# Side-chain edits to a minibinder against octanoyltransferase

The target is an octanoyltransferase from Pseudomonadota.

Target sequence: MSALIVRWLGSCDYLPIWQAMRRFTAARQGDTLDELWLLEHLPVYTTGARRRVDFQRPPNAIPVIETDRGGLITYHGPGQLVAYALLDLKRLKIGVRGLVTALEQATCKLLRQYGLLAQARPEAPGVYVDGAKIAFLGLRVRQGLSYHGLSLNVDLDLSPFAAIVPCGIAGLKVTRLLDLGVGAKVHEVAVPWLACFMEQLNFSSFSVAYALPTLKEACHAHA

Starting binder sequence: RDRDRRDRRDRRDRRDFTEEDRERYQREAEEYQEDIKEIVDAAEDLNAIRREAKKKFKGIEDNLWAFLALEALGEYFERKRRR

All structures and binding effects described here come from computation, and none is an experimental measurement.

## D16P

The predicted outcome of D16P for engagement of the target is an improvement. In the starting binder, the loop residue Asp16 rests against target Cys12, close to the like charge of target Asp13. Pro16 carries no charge and lies against target Asp13 and Leu42. Elsewhere, binder Phe67 reaches target Trp8, while binder Gln26 touches target Tyr210 and binder Glu71 hydrogen-bonds to it. Relief of charge repulsion and a stiffer loop may both contribute. This variant becomes the current lead.

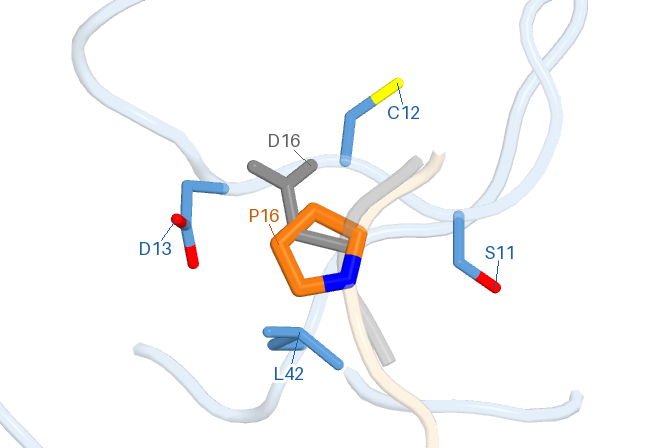
D16P near target Ser11, Cys12, Asp13 and Leu42, with the old side chain in gray, the new one in orange and target residues in blue. Throughout, dashed lines are the polar contacts of just the one model drawn; the text counts only contacts that most of the models share.

## N63H

Should N63H be adopted, the target is predicted to be held about equally tightly. Asn63, in binder helix 4, hydrogen-bonds to target Trp8. His63 keeps that bond and also touches target Gly10. Binder Tyr25 and Phe67 find new contacts, but those that Gln26, Phe67 and Glu71 gained with D16P disappear. Either polar side chain appears able to serve Trp8, and the other changes may cancel out. The current lead keeps Asn63.

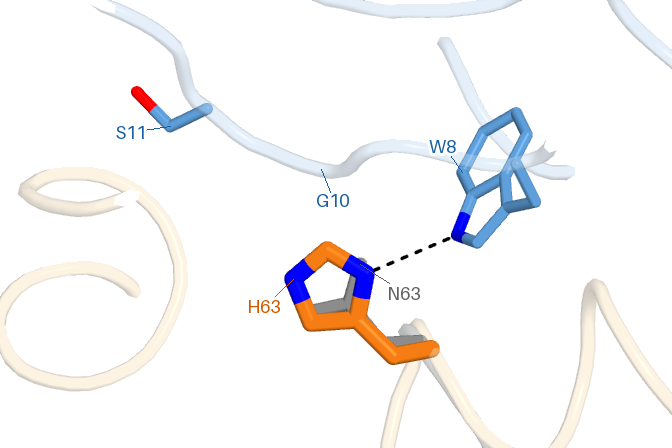
N63H beside target Trp8, Gly10 and Ser11.

## F17Y

F17Y is expected to weaken binding greatly. In the current lead, the binder's loop residue Phe17 lies against target Gly10 and forms a backbone-to-backbone hydrogen bond with target Ser11. With Tyr17, the binder cannot be placed reliably on the target. Tyrosine adds only a hydroxyl, so one plausible reading is that the ring's tip sits where there is no room or partner for a polar group. Phe17 stays.

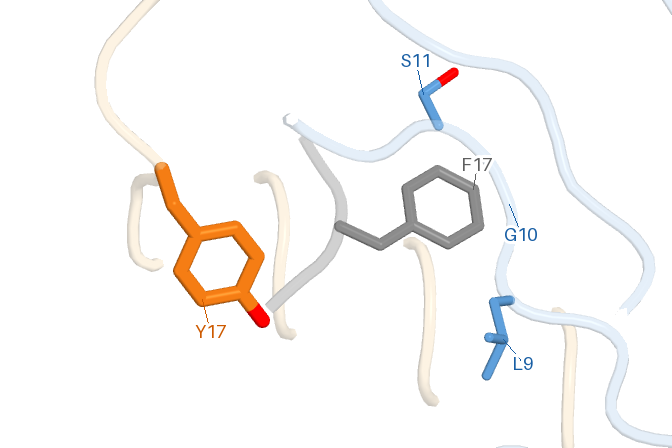
F17Y near target Leu9, Gly10 and Ser11, with the variant overlaid on the earlier design's pose.

## F77V

For engagement of the target, the computed outcome of F77V is a loss. Phe77, in binder helix 4, spans target Met198 and Phe206, whereas the shorter Val77 reaches only Phe206. Binder Gln26 also leaves target Tyr210, although binder Arg14 picks up target Pro78. The result suggests that this hydrophobic patch needs a side chain large enough to cover the methionine as well. The edit is dropped.

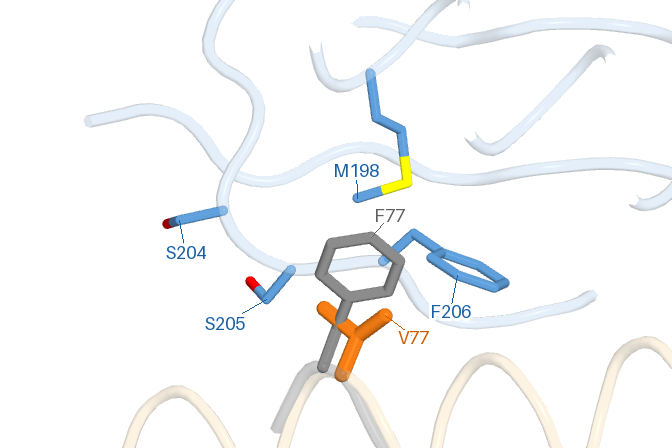
F77V facing target Met198, Ser204, Ser205 and Phe206.

## P16R

If P16R is adopted, the modelled hold on the target is weaker. Binder Pro16 sits against target Asp13 and Leu42, but Arg16 only grazes target Ser11, and binder Phe67 loses target Trp8. Arginine could in principle pair with Asp13, yet no salt bridge forms. Since proline fares better than both aspartate and arginine, its compact shape or rigid backbone probably matters more than an opposite charge. Pro16 is retained.

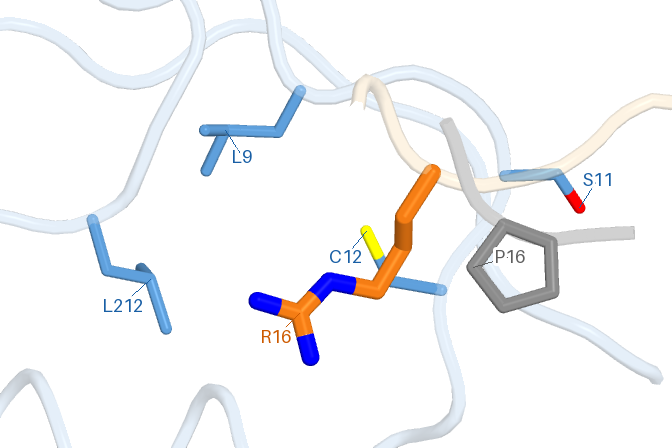
P16R near target Leu9, Ser11, Cys12 and Leu212, with the old binder overlaid on the new pose.

## A66Q

A66Q is predicted to weaken binding. Ala66, in binder helix 4, sits against target Trp8. Gln66 keeps that contact, adds a hydrogen bond to Trp8 and reaches target His187, but the binder shifts its position. Binder Phe17 gives up target Gly10 and Ser11 for Tyr210, and binder Pro16 leaves target Leu42, while binder Leu70 gains target Phe206. The longer side chain seems to buy local contacts at the expense of the loop's fit. The current lead keeps Ala66.

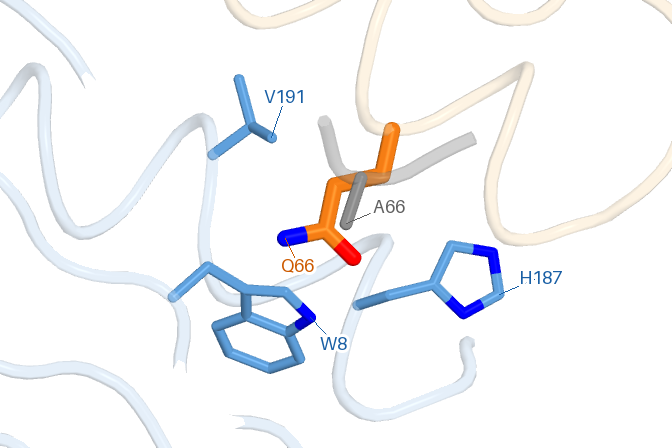
A66Q alongside target Trp8, His187 and Val191.

## L70E

The modelled outcome of L70E is a large loss of engagement with the target. Leu70, in binder helix 4, lies among the hydrophobic target residues Trp8, Val191 and Val208. The Glu70 variant yields no dependable bound arrangement. Burying a carboxylate here would probably strip it of water without supplying a compensating charge. The edit is not carried forward.

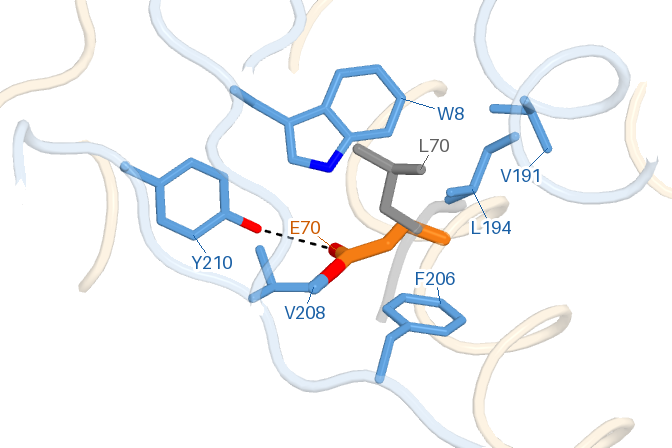
L70E amid target Trp8, Val191, Leu194, Phe206, Val208 and Tyr210.

## L70W

Should L70W be adopted, the target is expected to be held far more weakly. Binder Trp70 keeps leucine's partners on the target and extends to Val6, Leu38, Ala190 and Leu194. However, binder Pro16 leaves target Leu42, binder Gln26 leaves target Tyr210, and binder Arg22 loses a hydrogen bond to the Tyr210 backbone. The bulky ring may crowd the site and disturb the fit farther away. Together with L70E, this suggests that the position suits a nonpolar side chain of moderate size. Leu70 stays.

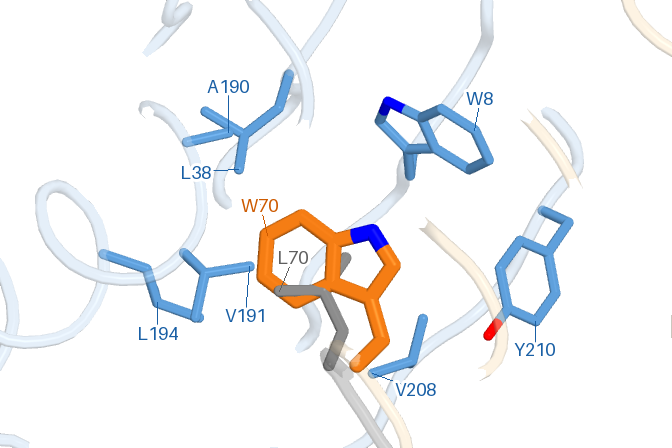
L70W among target Trp8, Leu38, Ala190, Val191, Leu194, Val208 and Tyr210.

## N63I

N63I is expected to weaken binding severely. Isoleucine's side chain cannot make the hydrogen bond that binder Asn63 forms with target Trp8, and the variant's placement on the target is uncertain. Histidine keeps the bond and is tolerated, so a hydrogen-bonding group is probably what this position needs, although isoleucine's branched shape may also fit poorly. Asn63 is retained.

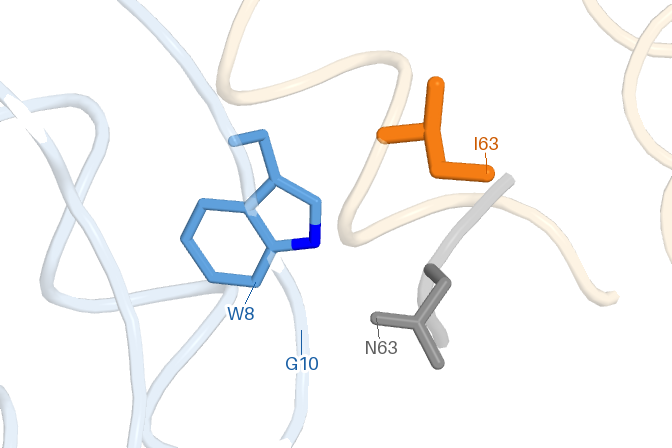
N63I near target Trp8 and Gly10, with the variant overlaid on the earlier design's pose.

## G74A

The computed outcome of G74A for engagement of the target is an improvement. Gly74, in binder helix 4, hardly reaches target Phe206, whereas the methyl group of Ala74 rests against it. The methyl probably fills a small gap, and alanine also favors a helix more than glycine does. The gain comes even though binder Pro16 loses target Leu42 and binder Phe17 loses its backbone bond to target Ser11. This variant, carrying D16P and G74A, becomes the current lead.

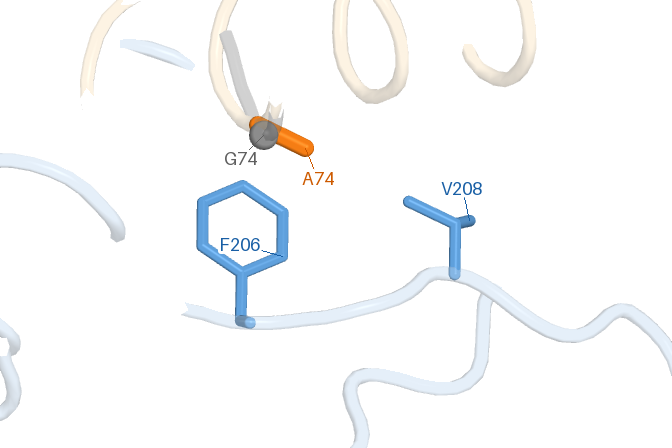
G74A next to target Phe206 and Val208.

## R14K

With R14K adopted, the predicted hold on the target is about as tight as before. The binder's loop residue Arg14 forms a salt bridge with target Glu40 and touches target Pro78. Lys14 keeps Pro78 and meets target Ser11, but does not form the bridge. That ion pair therefore seems to add little, or the new contact offsets it. The current lead keeps Arg14.

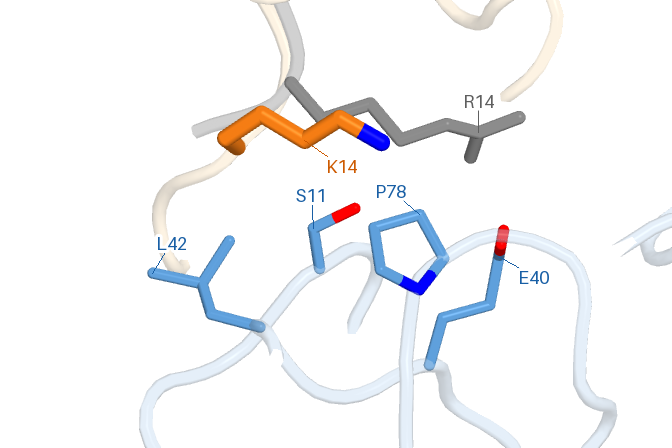
R14K near target Ser11, Glu40, Leu42 and Pro78.

## A74I

A74I is predicted to weaken binding greatly. Binder Ala74 touches target Phe206, and Ile74 reaches target Val208 as well. At the same time, binder Asn63 loses its hydrogen bond to target Trp8, and binder Arg22 leaves target Ala211. With alanine faring better than either glycine or isoleucine, the space seems to admit a methyl group, while a branched side chain may push helix 4 out of place. Ala74 stays.

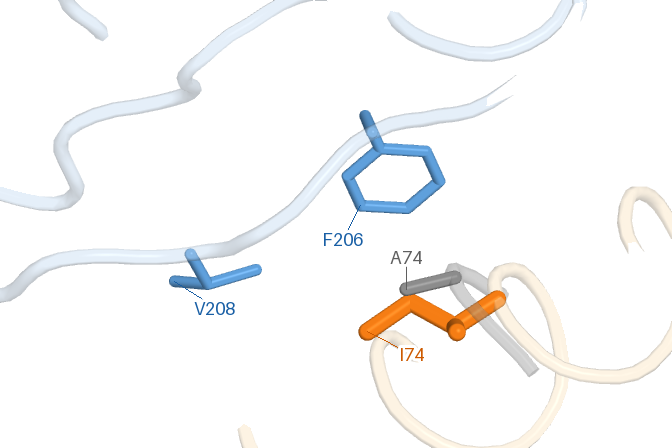
A74I against target Phe206 and Val208.

## R11L

The predicted outcome of R11L is essentially no change in engagement of the target. Neither arginine nor leucine at this position in binder helix 1 touches the target consistently. Elsewhere, binder Pro16 and Phe17 recover their contacts with target Leu42 and Ser11, and binder Glu71 meets target Val208, while binder Leu73 loses target Ala195. A neutral result is consistent with a position outside the interface. The edit is not kept.

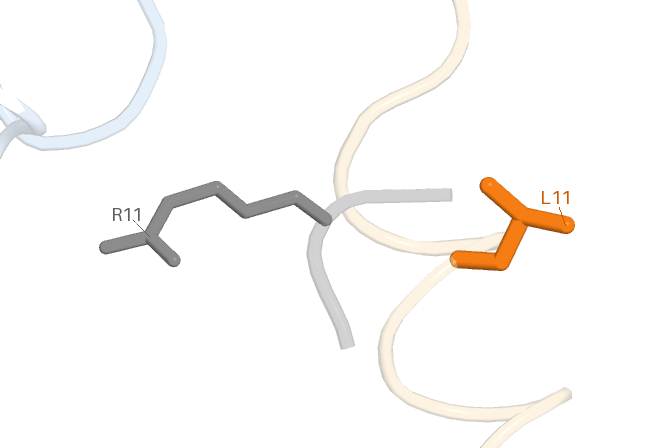
R11L, with the old binder overlaid on the new pose and no target residue near enough to be drawn.

## L64P

Should L64P be adopted, the modelled hold on the target is far weaker. Neither Leu64 nor Pro64, in binder helix 4, makes a lasting contact with the target, and the only difference is that binder Glu71 gains target Val208. The contacts do not explain the loss. Proline lacks a backbone amide hydrogen and may destabilize the helix that presents the neighboring binder residues Asn63, Trp65 and Ala66. Leu64 is retained.

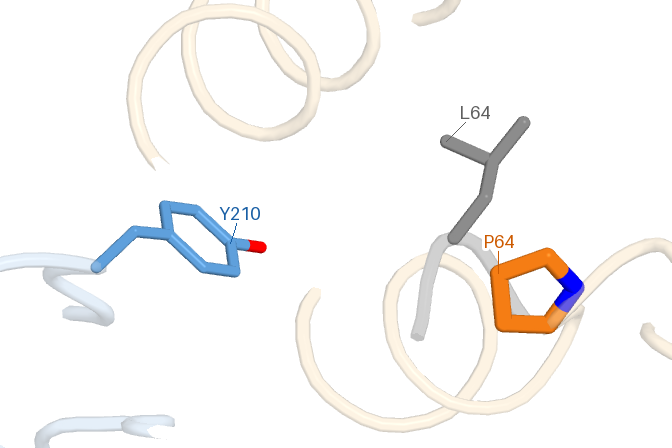
L64P, shown with target Tyr210.

## R22F

R22F is expected to improve binding greatly. Arg22, in binder helix 2, lies against target Tyr210 and Ala211. Phe22 keeps both and also reaches target Leu9, and an uncharged aromatic ring probably suits this largely nonpolar loop surface better than a charged side chain. Binder Ala29, Arg50 and Glu71 gain contacts with target Tyr210, Glu188 and Val208, respectively, while binder Leu70 loses target Trp8 and Val208. This variant adds R22F to D16P and G74A and becomes the current lead.

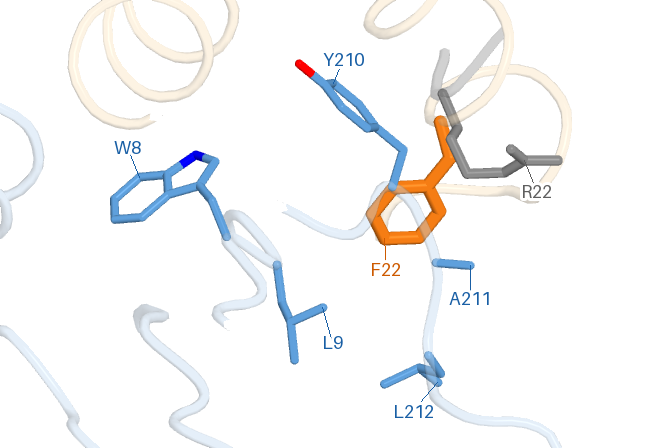
R22F beside target Trp8, Leu9, Tyr210, Ala211 and Leu212.

## A29F

For engagement of the target, the computed outcome of A29F is a loss. Ala29, in binder helix 2, already touches target Tyr210, and Phe29 finds no additional partner. Binder Phe22 gains target Leu212 and binder Trp65 gains target Val191, while binder Arg50 loses its side-by-side contact with target Glu188. These changes give no clear explanation, though another ring may crowd the surroundings of Tyr210. The edit is dropped.

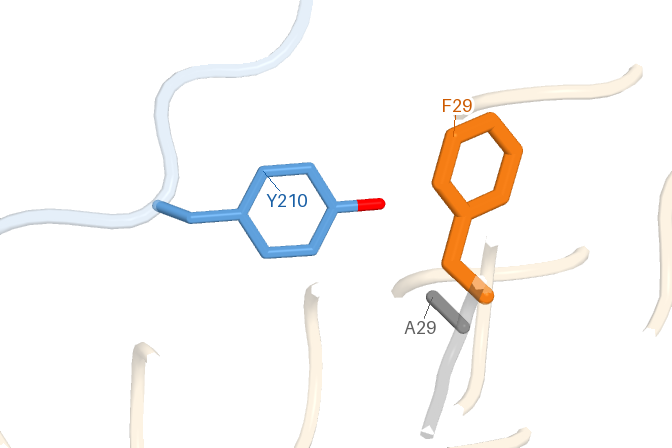
A29F next to target Tyr210.

## The final design

The best design overall carries D16P, R22F and G74A. It is predicted to bind far better than the starting binder, and its interface is modelled with confidence.

Final binder sequence: RDRDRRDRRDRRDRRPFTEEDFERYQREAEEYQEDIKEIVDAAEDLNAIRREAKKKFKGIEDNLWAFLALEALAEYFERKRRR

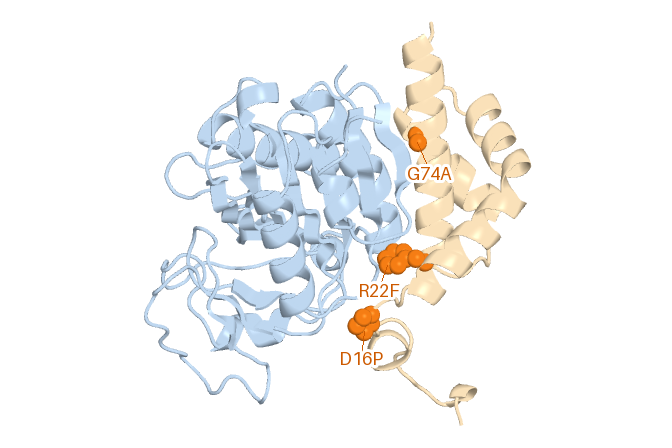
The whole final complex, with the target in pale blue, the binder in pale orange and the side chains that differ from the start as orange spheres.

## What the target wants from a binder

The predictions favor a binder that lays helix 4 across the target's hydrophobic surface, from Trp8 and Val191 to Met198 and Phe206. On that helix, they prefer a hydrogen-bonding asparagine or histidine at 63, small alanines at 66 and 74, a mid-sized leucine at 70 and a large phenylalanine at 77. The preference at 70 comes from earlier leads, as Leu70 is not among the final design's main contacts.

On the target's loops, the predictions favor phenylalanine at binder position 17, against Trp8, Leu9 and Gly10, and at 22, against Leu9, Tyr210 and Ala211. Proline is preferred at binder position 16 and alanine at 29. Binder Phe67, Glu71 and Leu73, and the salt bridge from binder Lys54 to target Glu188, also contribute to the modelled interface, but no variant tests them. Binder positions 11 and 14 tolerate the edits tried.

The predictions disfavor a charge at binder position 16 or 70, a ring hydroxyl at 17, isoleucine at 63, a shortened side chain at 77 and proline at 64 in helix 4. They also disfavor added bulk at 29, 66, 70 and 74, even where the larger side chain touches more of the target.